# Reading a nanobody interface, substitution by substitution

Our starting design is a 118-residue nanobody modelled against the UPF0102 protein E4100_07305 from Tissierellia.

Target: MSNKNIGDEGEKLVLEYLRSNNYKIIYHNYRNQIGEIDIIAMDRDILVFIEVKTRNSKIYGRPSEAVNRRKQLKIINTSLLYIQTNKLNNIQIRYDVAEVYPLDNNKIIYIKNAFNAW

Starting design: ELQLVESGGGLVQAGGSLTVSCAASGRTSSITLMGWSRQAPGKERELVAVIFPKGVTNYADTVKGRFTISRDNAKNTLYLQMNSLKPEDTAMYYCAAFDIDDLGTPYWGQGTQVTVSG

Co-folded model of the target and the binder:
Amino acid sequence: MSNKNIGDEGEKLVLEYLRSNNYKIIYHNYRNQIGEIDIIAMDRDILVFIEVKTRNSKIYGRPSEAVNRRKQLKIINTSLLYIQTNKLNNIQIRYDVAEVYPLDNNKIIYIKNAFNAW
Amino acid sequence: ELQLVESGGGLVQAGGSLTVSCAASGRTSSITLMGWSRQAPGKERELVAVIFPKGVTNYADTVKGRFTISRDNAKNTLYLQMNSLKPEDTAMYYCAAFDIDDLGTPYWGQGTQVTVSG
């Protein structure tokens, strides 16, 4: 199974997880001229931008596998253009990370507010 | 160059309220994000709140529901209204601003001290 197919399956699992936790999915694989965001969803009245990380380990939360700052800033910049383009006002937003562990029965560890502008 | 000057800090009793402000001057036309961080004695600096264009906000979990960030674009002034203050909120509060063209390096103010007793 290719790395692309493994990543695609992880994203599908996270979508199912989000729906089962009452998130409303807005976009999957959103892209604009700045970058990409894996999932955009609503958690009640909070707009959430979600990065999905597929971990090829049973060791959870390894520091070497964290979303690095350059990637975080790319997601933030991409989300700013999304917000502007969709003329969103006076809403709360959040940046989350969903980790998927295929080697541990596809376990999902979901991290709310995983990173921010600084 | 952009300059940020905080004010409004002071001593307040637990359960009380306080508003801190940050006046931005100089080259302000390119600022897209502003926010507040804080640093308590012996702890690392942490994000408190961020305001994006059009009143879009993000809050640290520890202050959500108690603190409100707002911005007056006509006055180039950022506010943090702090309600239901706790001794754990005691910290030096720093204003930050980001140029849309350089989100990697924020501009920081000198800070304003907030002390919550009782």
């Amino acid at each position: 199974m290719s790395n692309k197919n493994i990543g695609d399956e992880g994203e599908k699992l996270v979508l199912e997880y989000l729906r089962s936790n009452n998130y409303k999915i807005i976009y999957h694989n959103y892209r604009n001229q700045i970058g990409e965001i894996d999932i955009i969803a609503m958690d009640r009245d909070i707009l959430v931008f979600i990065e999905v990380k597929t971990r090829n380990s049973k060791i959870y939360g390894r520091p070497s596998e964290a979303v690095n700052r350059r990637k975080q800033l790319k997601i933030i910049n991409t989300s700013l253009l999304y917000i502007q383009t969709n003329k969103l006002n006076n809403i709360q937003i959040r940046y989350d990370v969903a980790e998927v562990y295929p080697l541990d029965n596809n376990k999902i560890i979901y991290i709310k507010n995983a990173f921010n502008a600084w | 160059e952009l300059q940020l000057v905080e004010s409004g800090g002071g001593l307040v009793q637990a359960g009380g309220s306080l508003t801190v402000s940050c006046a931005a001057s100089g080259r302000t036309s390119s600022i897209t994000l502003m926010g507040w961080s804080r640093q308590a004695p012996g702890k690392e600096r942490e994000l408190v709140a961020v305001i994006f264009p059009k009143g879009v906000t993000n809050y640290a979990d520890t202050v959500k529901g108690r603190f409100t960030i707002s911005r007056d674009n006509a006055k180039n002034t950022l506010y943090l209204q702090m309600n239901s203050l706790k001794p754990e909120d005691t910290a030096m509060y720093y204003c930050a601003a980001f140029d849309i063209d350089d989100l990697g390096t924020p501009y920081w103010g000198q800070g304003t001290q907030v002390t919550v007793s009782g």

The binder's second antigen-binding loop, CDR2, lies along a target strand, forming backbone hydrogen bonds with target I91 and I93. Binder L47, V50, A96, F98 and W108 surround the target's terminal W118. Numbering runs sequentially along each chain, without an antibody scheme.

All structures and binding effects here are computed estimates that only experiments could confirm. Each round alters the baseline, the best design so far.

## Round 1: G to L at position 35, G to H at position 55

Q: Binder G35 in CDR1 grazes target W118, and G55 in CDR2 grazes target N90 and I91. Would this variant bind less well than the baseline?

A: Yes, less well, the prediction says, so the baseline stays. No reliable pose emerges, though leucine may crowd the space around target W118.

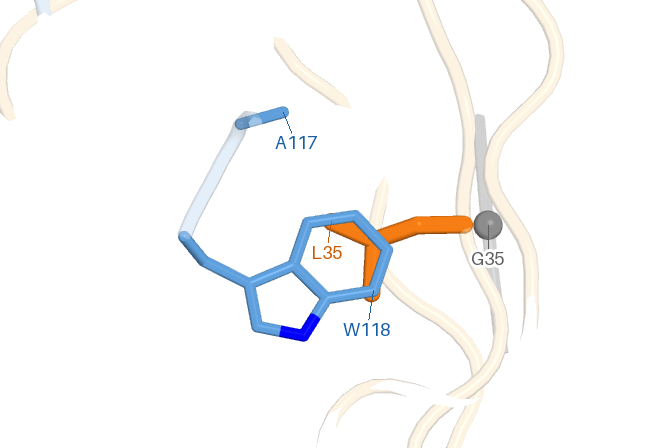
G to L at position 35, overlaid on the earlier pose, with the old residue gray, the new orange, and target A117 and W118 blue. Each close-up shows one of several predicted models, with close polar atoms joined by dashes; some don't hold up in repeat predictions, and the text doesn't count them.

## Round 2: F to V at position 52, Y to F at position 59

Q: In CDR2, F52 rests against target L80 and I93, while Y59 contacts target Q92 and N113. Does this variant outperform the baseline?

A: No, it is predicted to underperform. Its placement is uncertain, but valine may be too short to cover that hydrophobic patch.

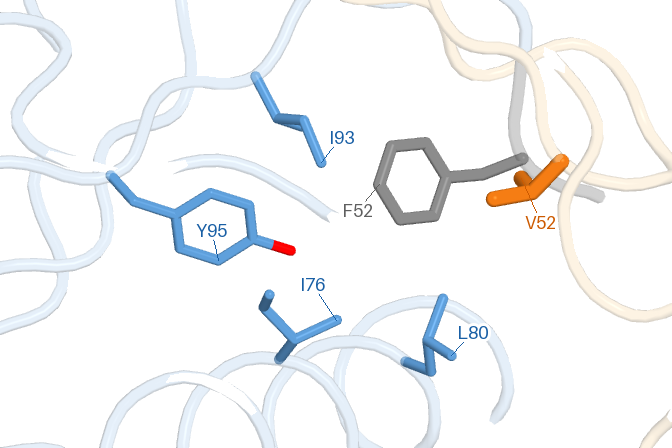
F to V at position 52, overlaid on the earlier pose, with target L80 and I93.

## Round 3: F to V at position 52, G to Y at position 104

Q: Binder F52 covers target L80 and I93, whereas G104 in CDR3 has no lasting contact. Which way does binding move?

A: Downward: predicted binding deteriorates, with no dependable pose. Valine is again a suspect, though it is never tested alone.

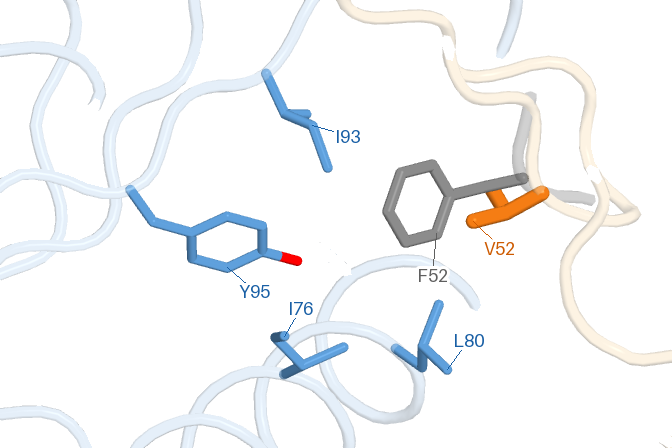
F to V at position 52, overlaid on the earlier pose, with target I76, L80, I93 and Y95.

## Round 4: K to G at position 54, L to P at position 103

Q: CDR2's K54 leans on target N89 and pairs backbones with target N90. CDR3's L103 brushes target L73 and N77. Is this an upgrade?

A: No, it is a predicted downgrade. The pose is unresolved; flexible glycine or restrictive proline could upset the loop shapes.

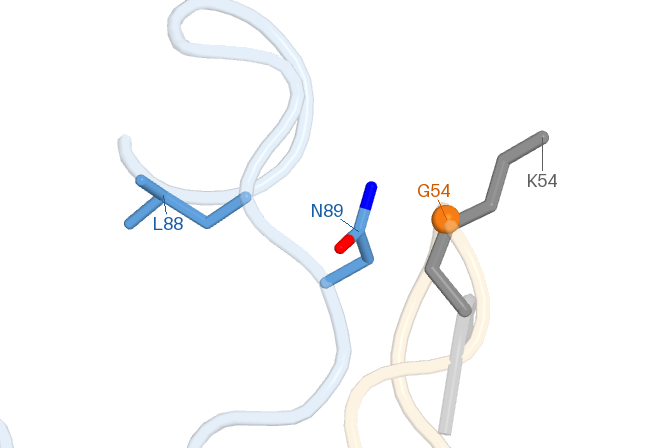
K to G at position 54, with target L88 and N89.

## Round 5: T to L at position 57, A to G at position 96

Q: CDR2's T57 pairs backbones with target I91 and I93, and CDR3's A96 touches target W118. Is the effect on affinity positive, negative or null?

A: Negative, most likely, by the computation. Without a trustworthy pose, we can only suppose that strand pairing or tryptophan packing suffers.

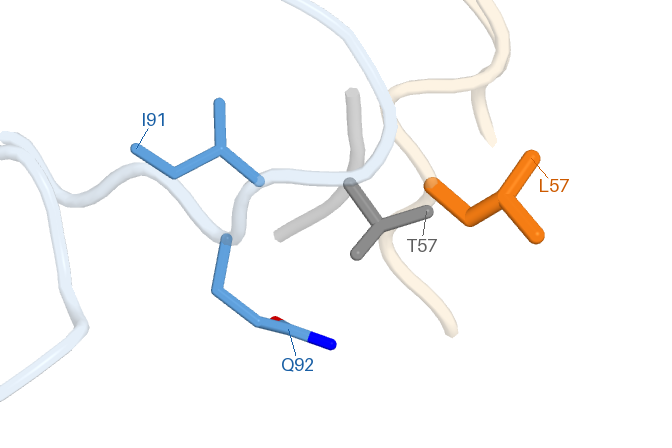
T to L at position 57, with target I91 and Q92.

## Round 6: T to Q at position 57, L to T at position 103

Q: Binder T57 holds the target strand, and binder L103 skims the target helix. Can we say this variant outperforms the baseline?

A: We cannot; it is predicted to underperform. Its contacts are uncertain, but threonine's branched side chain may favor a strand shape more than glutamine does.

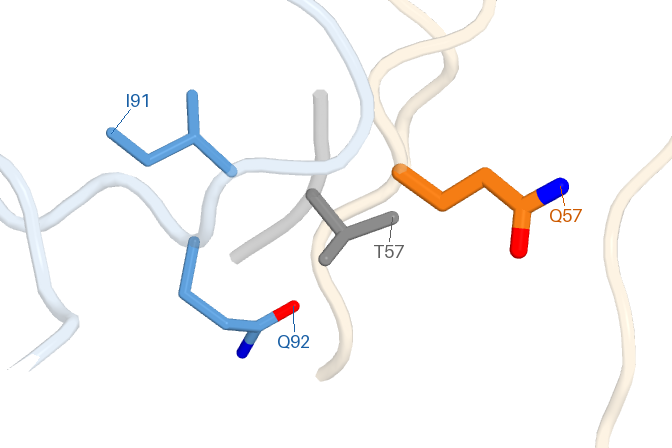
T to Q at position 57, with target I91 and Q92.

## Round 7: F to L at position 52, F to Q at position 98

Q: Binder F52 meets target L80 and I93, and CDR3's F98 meets target W118. Would this variant bind less well?

A: Yes, weaker binding is expected. No clear pose results, but removing both rings plausibly costs hydrophobic packing.

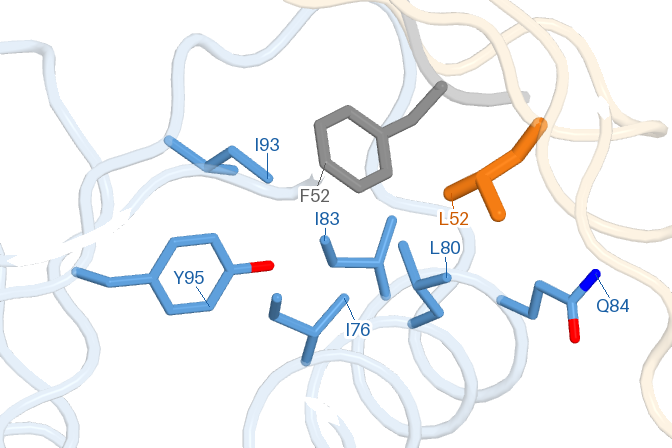
F to L at position 52, with target L80, I83 and I93.

## Round 8: N to Q at position 58, P to K at position 106

Q: CDR2's N58 hydrogen-bonds to target N113 and the target I93 backbone. CDR3's P106 has no stable contact. Does this variant outperform the baseline?

A: Yes, it is predicted to, and both substitutions carry forward. Binder Q58 keeps the bond to target N113, reaches the target F115 backbone, and packs against target I93, Y95 and N116. Binder K106 touches target W118 and bonds to its backbone, though near the like charge of target R69. Binder S37 loses its hydrogen bond to target W118. Glutamine's longer reach may help, but either substitution could be responsible.

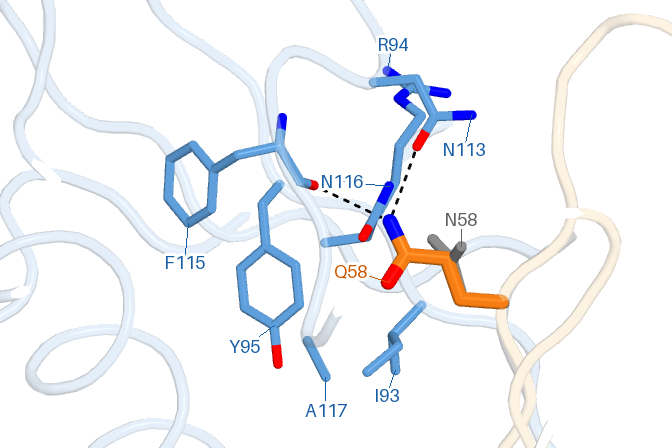
N to Q at position 58, with target I93, Y95, N113, F115 and N116.

## Round 9: F to Y at position 52, L to W at position 103

Q: Binder F52 now touches target L80, I93 and A117, while binder L103 only grazes target L73. In which direction does binding change?

A: Upward: modelled binding improves, giving a new baseline. Binder Y52 keeps the same partners, W103 spreads across target L73, I76, N77 and A117, and binder S37 regains its bond. The broad indole probably covers helix surface that leucine scarcely reaches, although it is not tested alone.

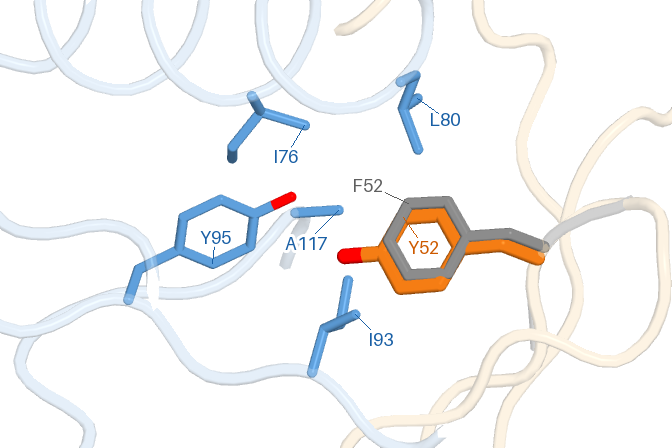
F to Y at position 52, with target L80, I93 and A117.

## Round 10: Y to L at position 52, G to K at position 55

Q: Binder Y52 covers target L80, I93 and A117, and binder G55 brushes target N90 and I91. Is this an upgrade?

A: No, it is a large predicted downgrade. Binder K55 reaches target N90, but L52 loses target I93, and binder S37 loses its bond. Leucine may be unable to bridge helix and strand.

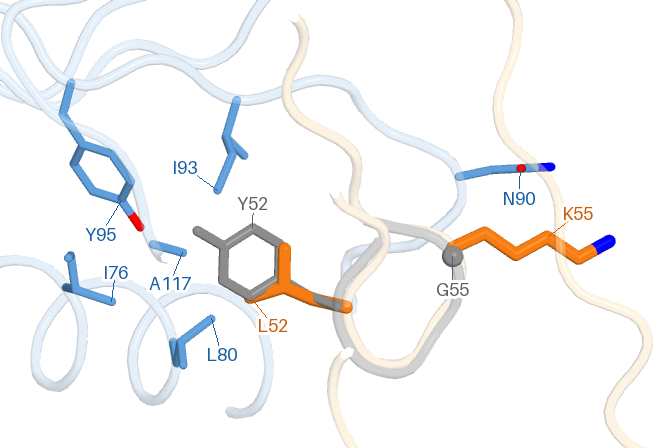
Y to L at position 52 and G to K at position 55, with target L80, N90 and I93.

## Round 11: T to I at position 57, Q to N at position 58

Q: Binder T57 pairs with the target strand, and binder Q58 engages target Y95, N113, F115 and N116. Positive, negative or null for affinity?

A: Strongly negative, the prediction says. Binder I57 preserves the pairing, but N58 trades target Y95, F115 and N116 for a bond to the target I93 backbone. This suggests glutamine's extra length matters, though isoleucine may share the blame.

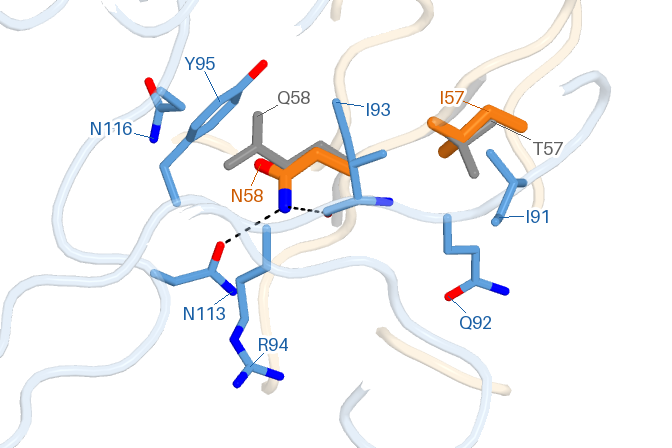
Q to N at position 58 and T to I at position 57, with target I91, I93, Y95 and N113.

## Round 12: G to K at position 55, G to D at position 104

Q: Binder G55 skims target N90 and I91, and binder G104 has no regular partner. Is it fair to say this variant outperforms the baseline?

A: It is, by prediction, and this becomes the baseline. Binder K55 settles against target N90, while D104 finds no lasting contact. Binder S37 now packs against target W118, and Y52 leaves target A117. Lysine's long chain may add useful packing, which points to leucine as the likelier problem in round 10.

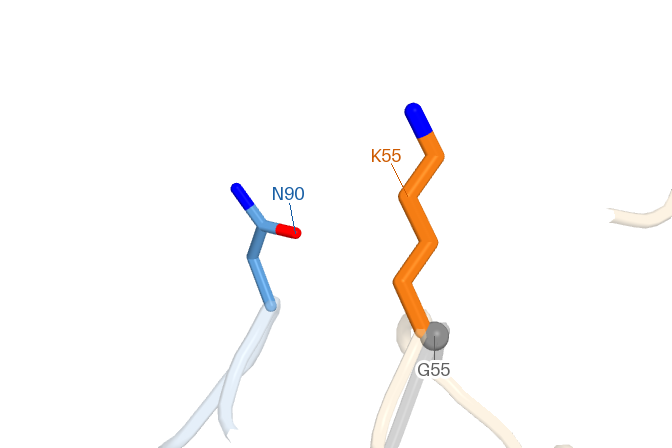
G to K at position 55, with target N90.

## Round 13: Y to L at position 52, I to L at position 100

Q: Binder Y52 spans target L80 and I93, and CDR3's I100 grazes target N77 and L80. Would this variant bind less well?

A: Yes, computed binding is weaker. Binder L100 stays peripheral, while L52 again loses target I93, the likelier cause.

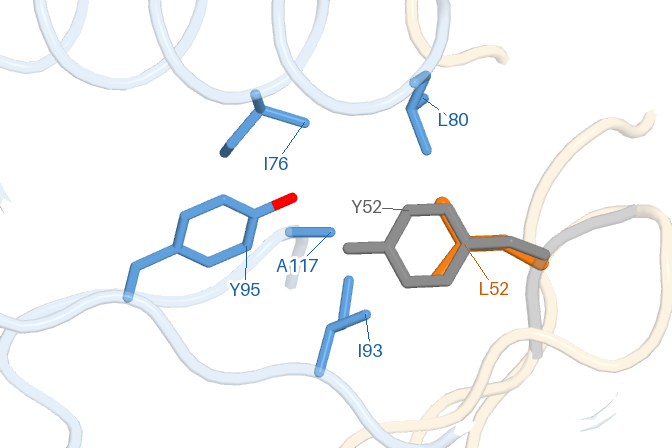
Y to L at position 52, with target L80, I93 and A117.

## Round 14: Y to L at position 52, K to V at position 54

Q: Binder Y52 sits on target L80 and I93, and binder K54 engages target N89 and N90. Does this variant outperform the baseline?

A: No, it is predicted to underperform badly. It cannot be placed reliably; two nearby substitutions may together unsettle CDR2.

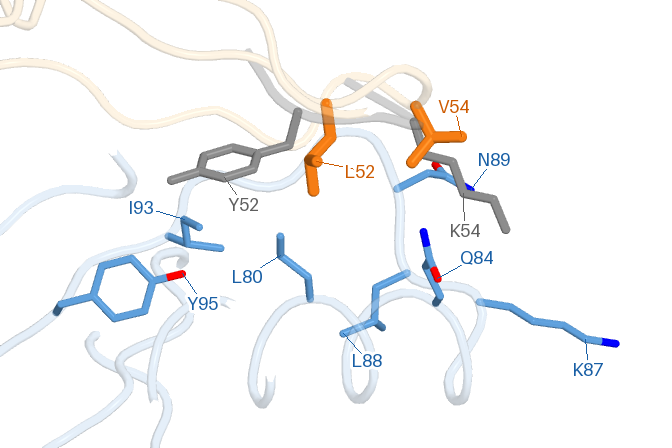
K to V at position 54 and Y to L at position 52, with target L80, N89 and I93.

## Round 15: P to G at position 53, I to L at position 100

Q: CDR2's P53 makes no persistent contact, and binder I100 brushes target N77 and L80. Which way does binding go?

A: Downward, as modelled. Neither new residue holds the target, and binder K54 loses target N89 and its backbone bond with target N90, although binder K55 picks up the former. Proline probably braces the loop for its neighbor.

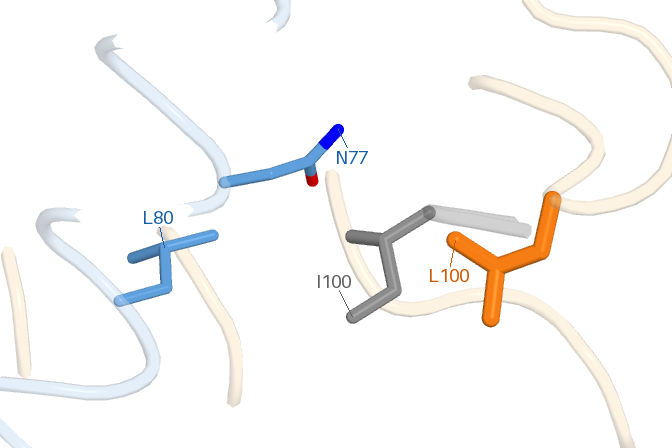
I to L at position 100, with target N77 and L80.

## Round 16: Y to L at position 52, Y to F at position 59

Q: Binder Y52 bridges target L80 and I93. Binder Y59 lies against target Q92, its backbone bonding to target N113. Is this an upgrade?

A: No, a downgrade is predicted. Binder F59 keeps both contacts while L52 loses target I93, again implicating the missing ring.

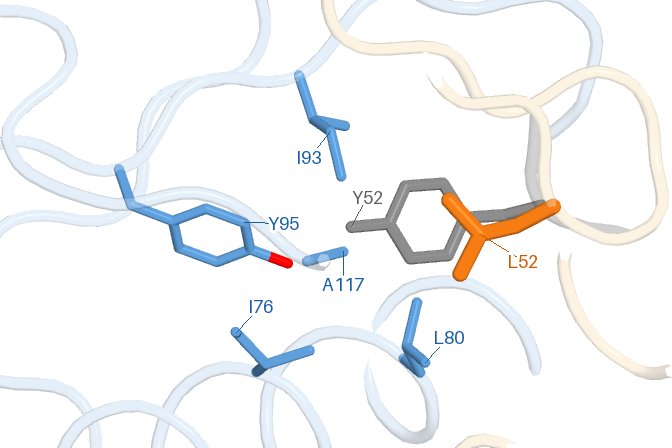
Y to L at position 52, with target I76, L80 and I93.

## Round 17: Y to A at position 59, F to L at position 98

Q: Binder Y59 contacts target Q92 and N113, and binder F98 flanks target W118. How would you rate this for affinity: positive, negative or null?

A: Null, most likely; the prediction is about level and the baseline stays. Binder A59 loses target Q92 but keeps its backbone bond, L98 still meets target W118, and binder Y52 and K106 gain packing. Both replaced rings therefore seem dispensable.

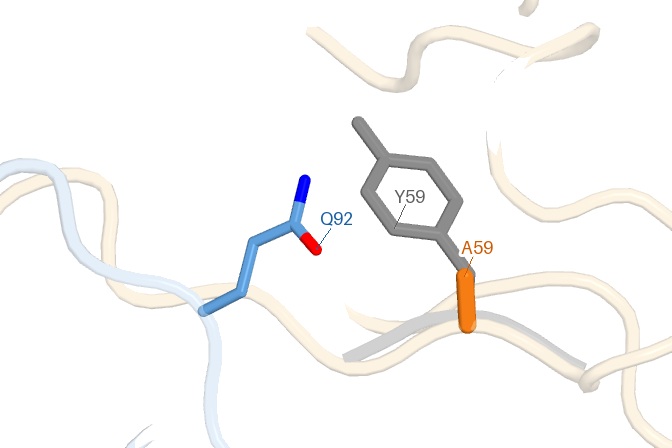
Y to A at position 59, with target Q92.

## Round 18: K to T at position 54, Q to L at position 58

Q: Binder K54 meets target N89 and N90, and binder Q58 hydrogen-bonds to target N113 and F115. Can we say this variant outperforms the baseline?

A: No, it falls far short in the prediction. There is no convincing pose, but leucine cannot form glutamine's side-chain hydrogen bonds, a plausible cost.

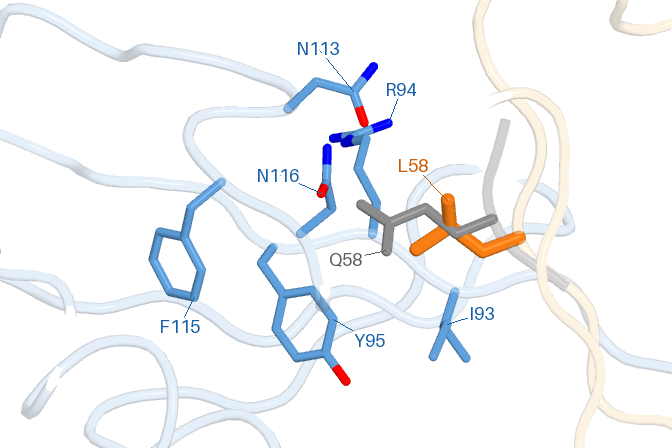
Q to L at position 58, with target Y95, N113, F115 and N116.

## Round 19: Y to F at position 52, I to T at position 100

Q: Binder Y52 covers target L80 and I93, and binder I100 skims target N77 and L80. Would this variant bind less well?

A: No, it is expected to bind about as well, and the baseline stays. Binder F52 keeps both partners and adds target A117, while T100 remains marginal. The ring seems to matter more than its hydroxyl.

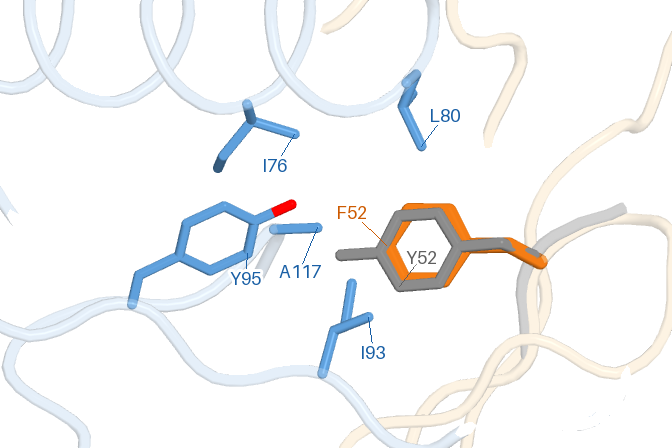
Y to F at position 52, with target L80, I93 and A117.

## What this target wants

The best design comes from round 12 and is predicted to bind far better than the start, with moderate confidence in its interface. It carries the new residues Y52, K55, Q58, W103, D104 and K106.

Final design: ELQLVESGGGLVQAGGSLTVSCAASGRTSSITLMGWSRQAPGKERELVAVIYPKKVTQYADTVKGRFTISRDNAKNTLYLQMNSLKPEDTAMYYCAAFDIDDWDTKYWGQGTQVTVSG

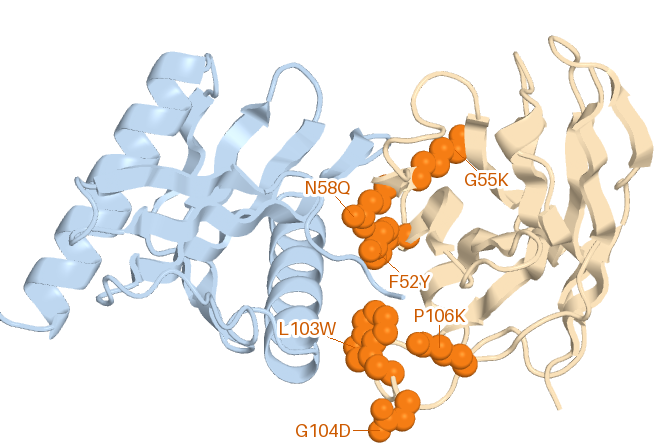
The final complex, target pale blue and binder pale orange, with side chains that differ from the start as orange spheres.

The predictions favor a CDR2 that pairs with the target backbone through K54 and T57, with V56 packed against target I83, I91 and I93. They favor an aromatic ring at binder position 52 to span target L80 and I93, and glutamine at 58 to reach target N113 and F115. Binder W103 suits the target helix, K55 suits target N90, and binder L47, V50, A96, F98 and W108 give target W118 a hydrophobic cradle.

Binder positions 59 and 100 appear more forgiving, and 98 accepts leucine. Contacts in the final complex show no clear benefit from binder D104 or K106.

Because substitutions come in pairs, individual preferences remain inferences. With that caution, the predictions argue against valine or leucine at binder position 52, a shorter or nonpolar side chain at 58, and disturbing P53, K54 or T57.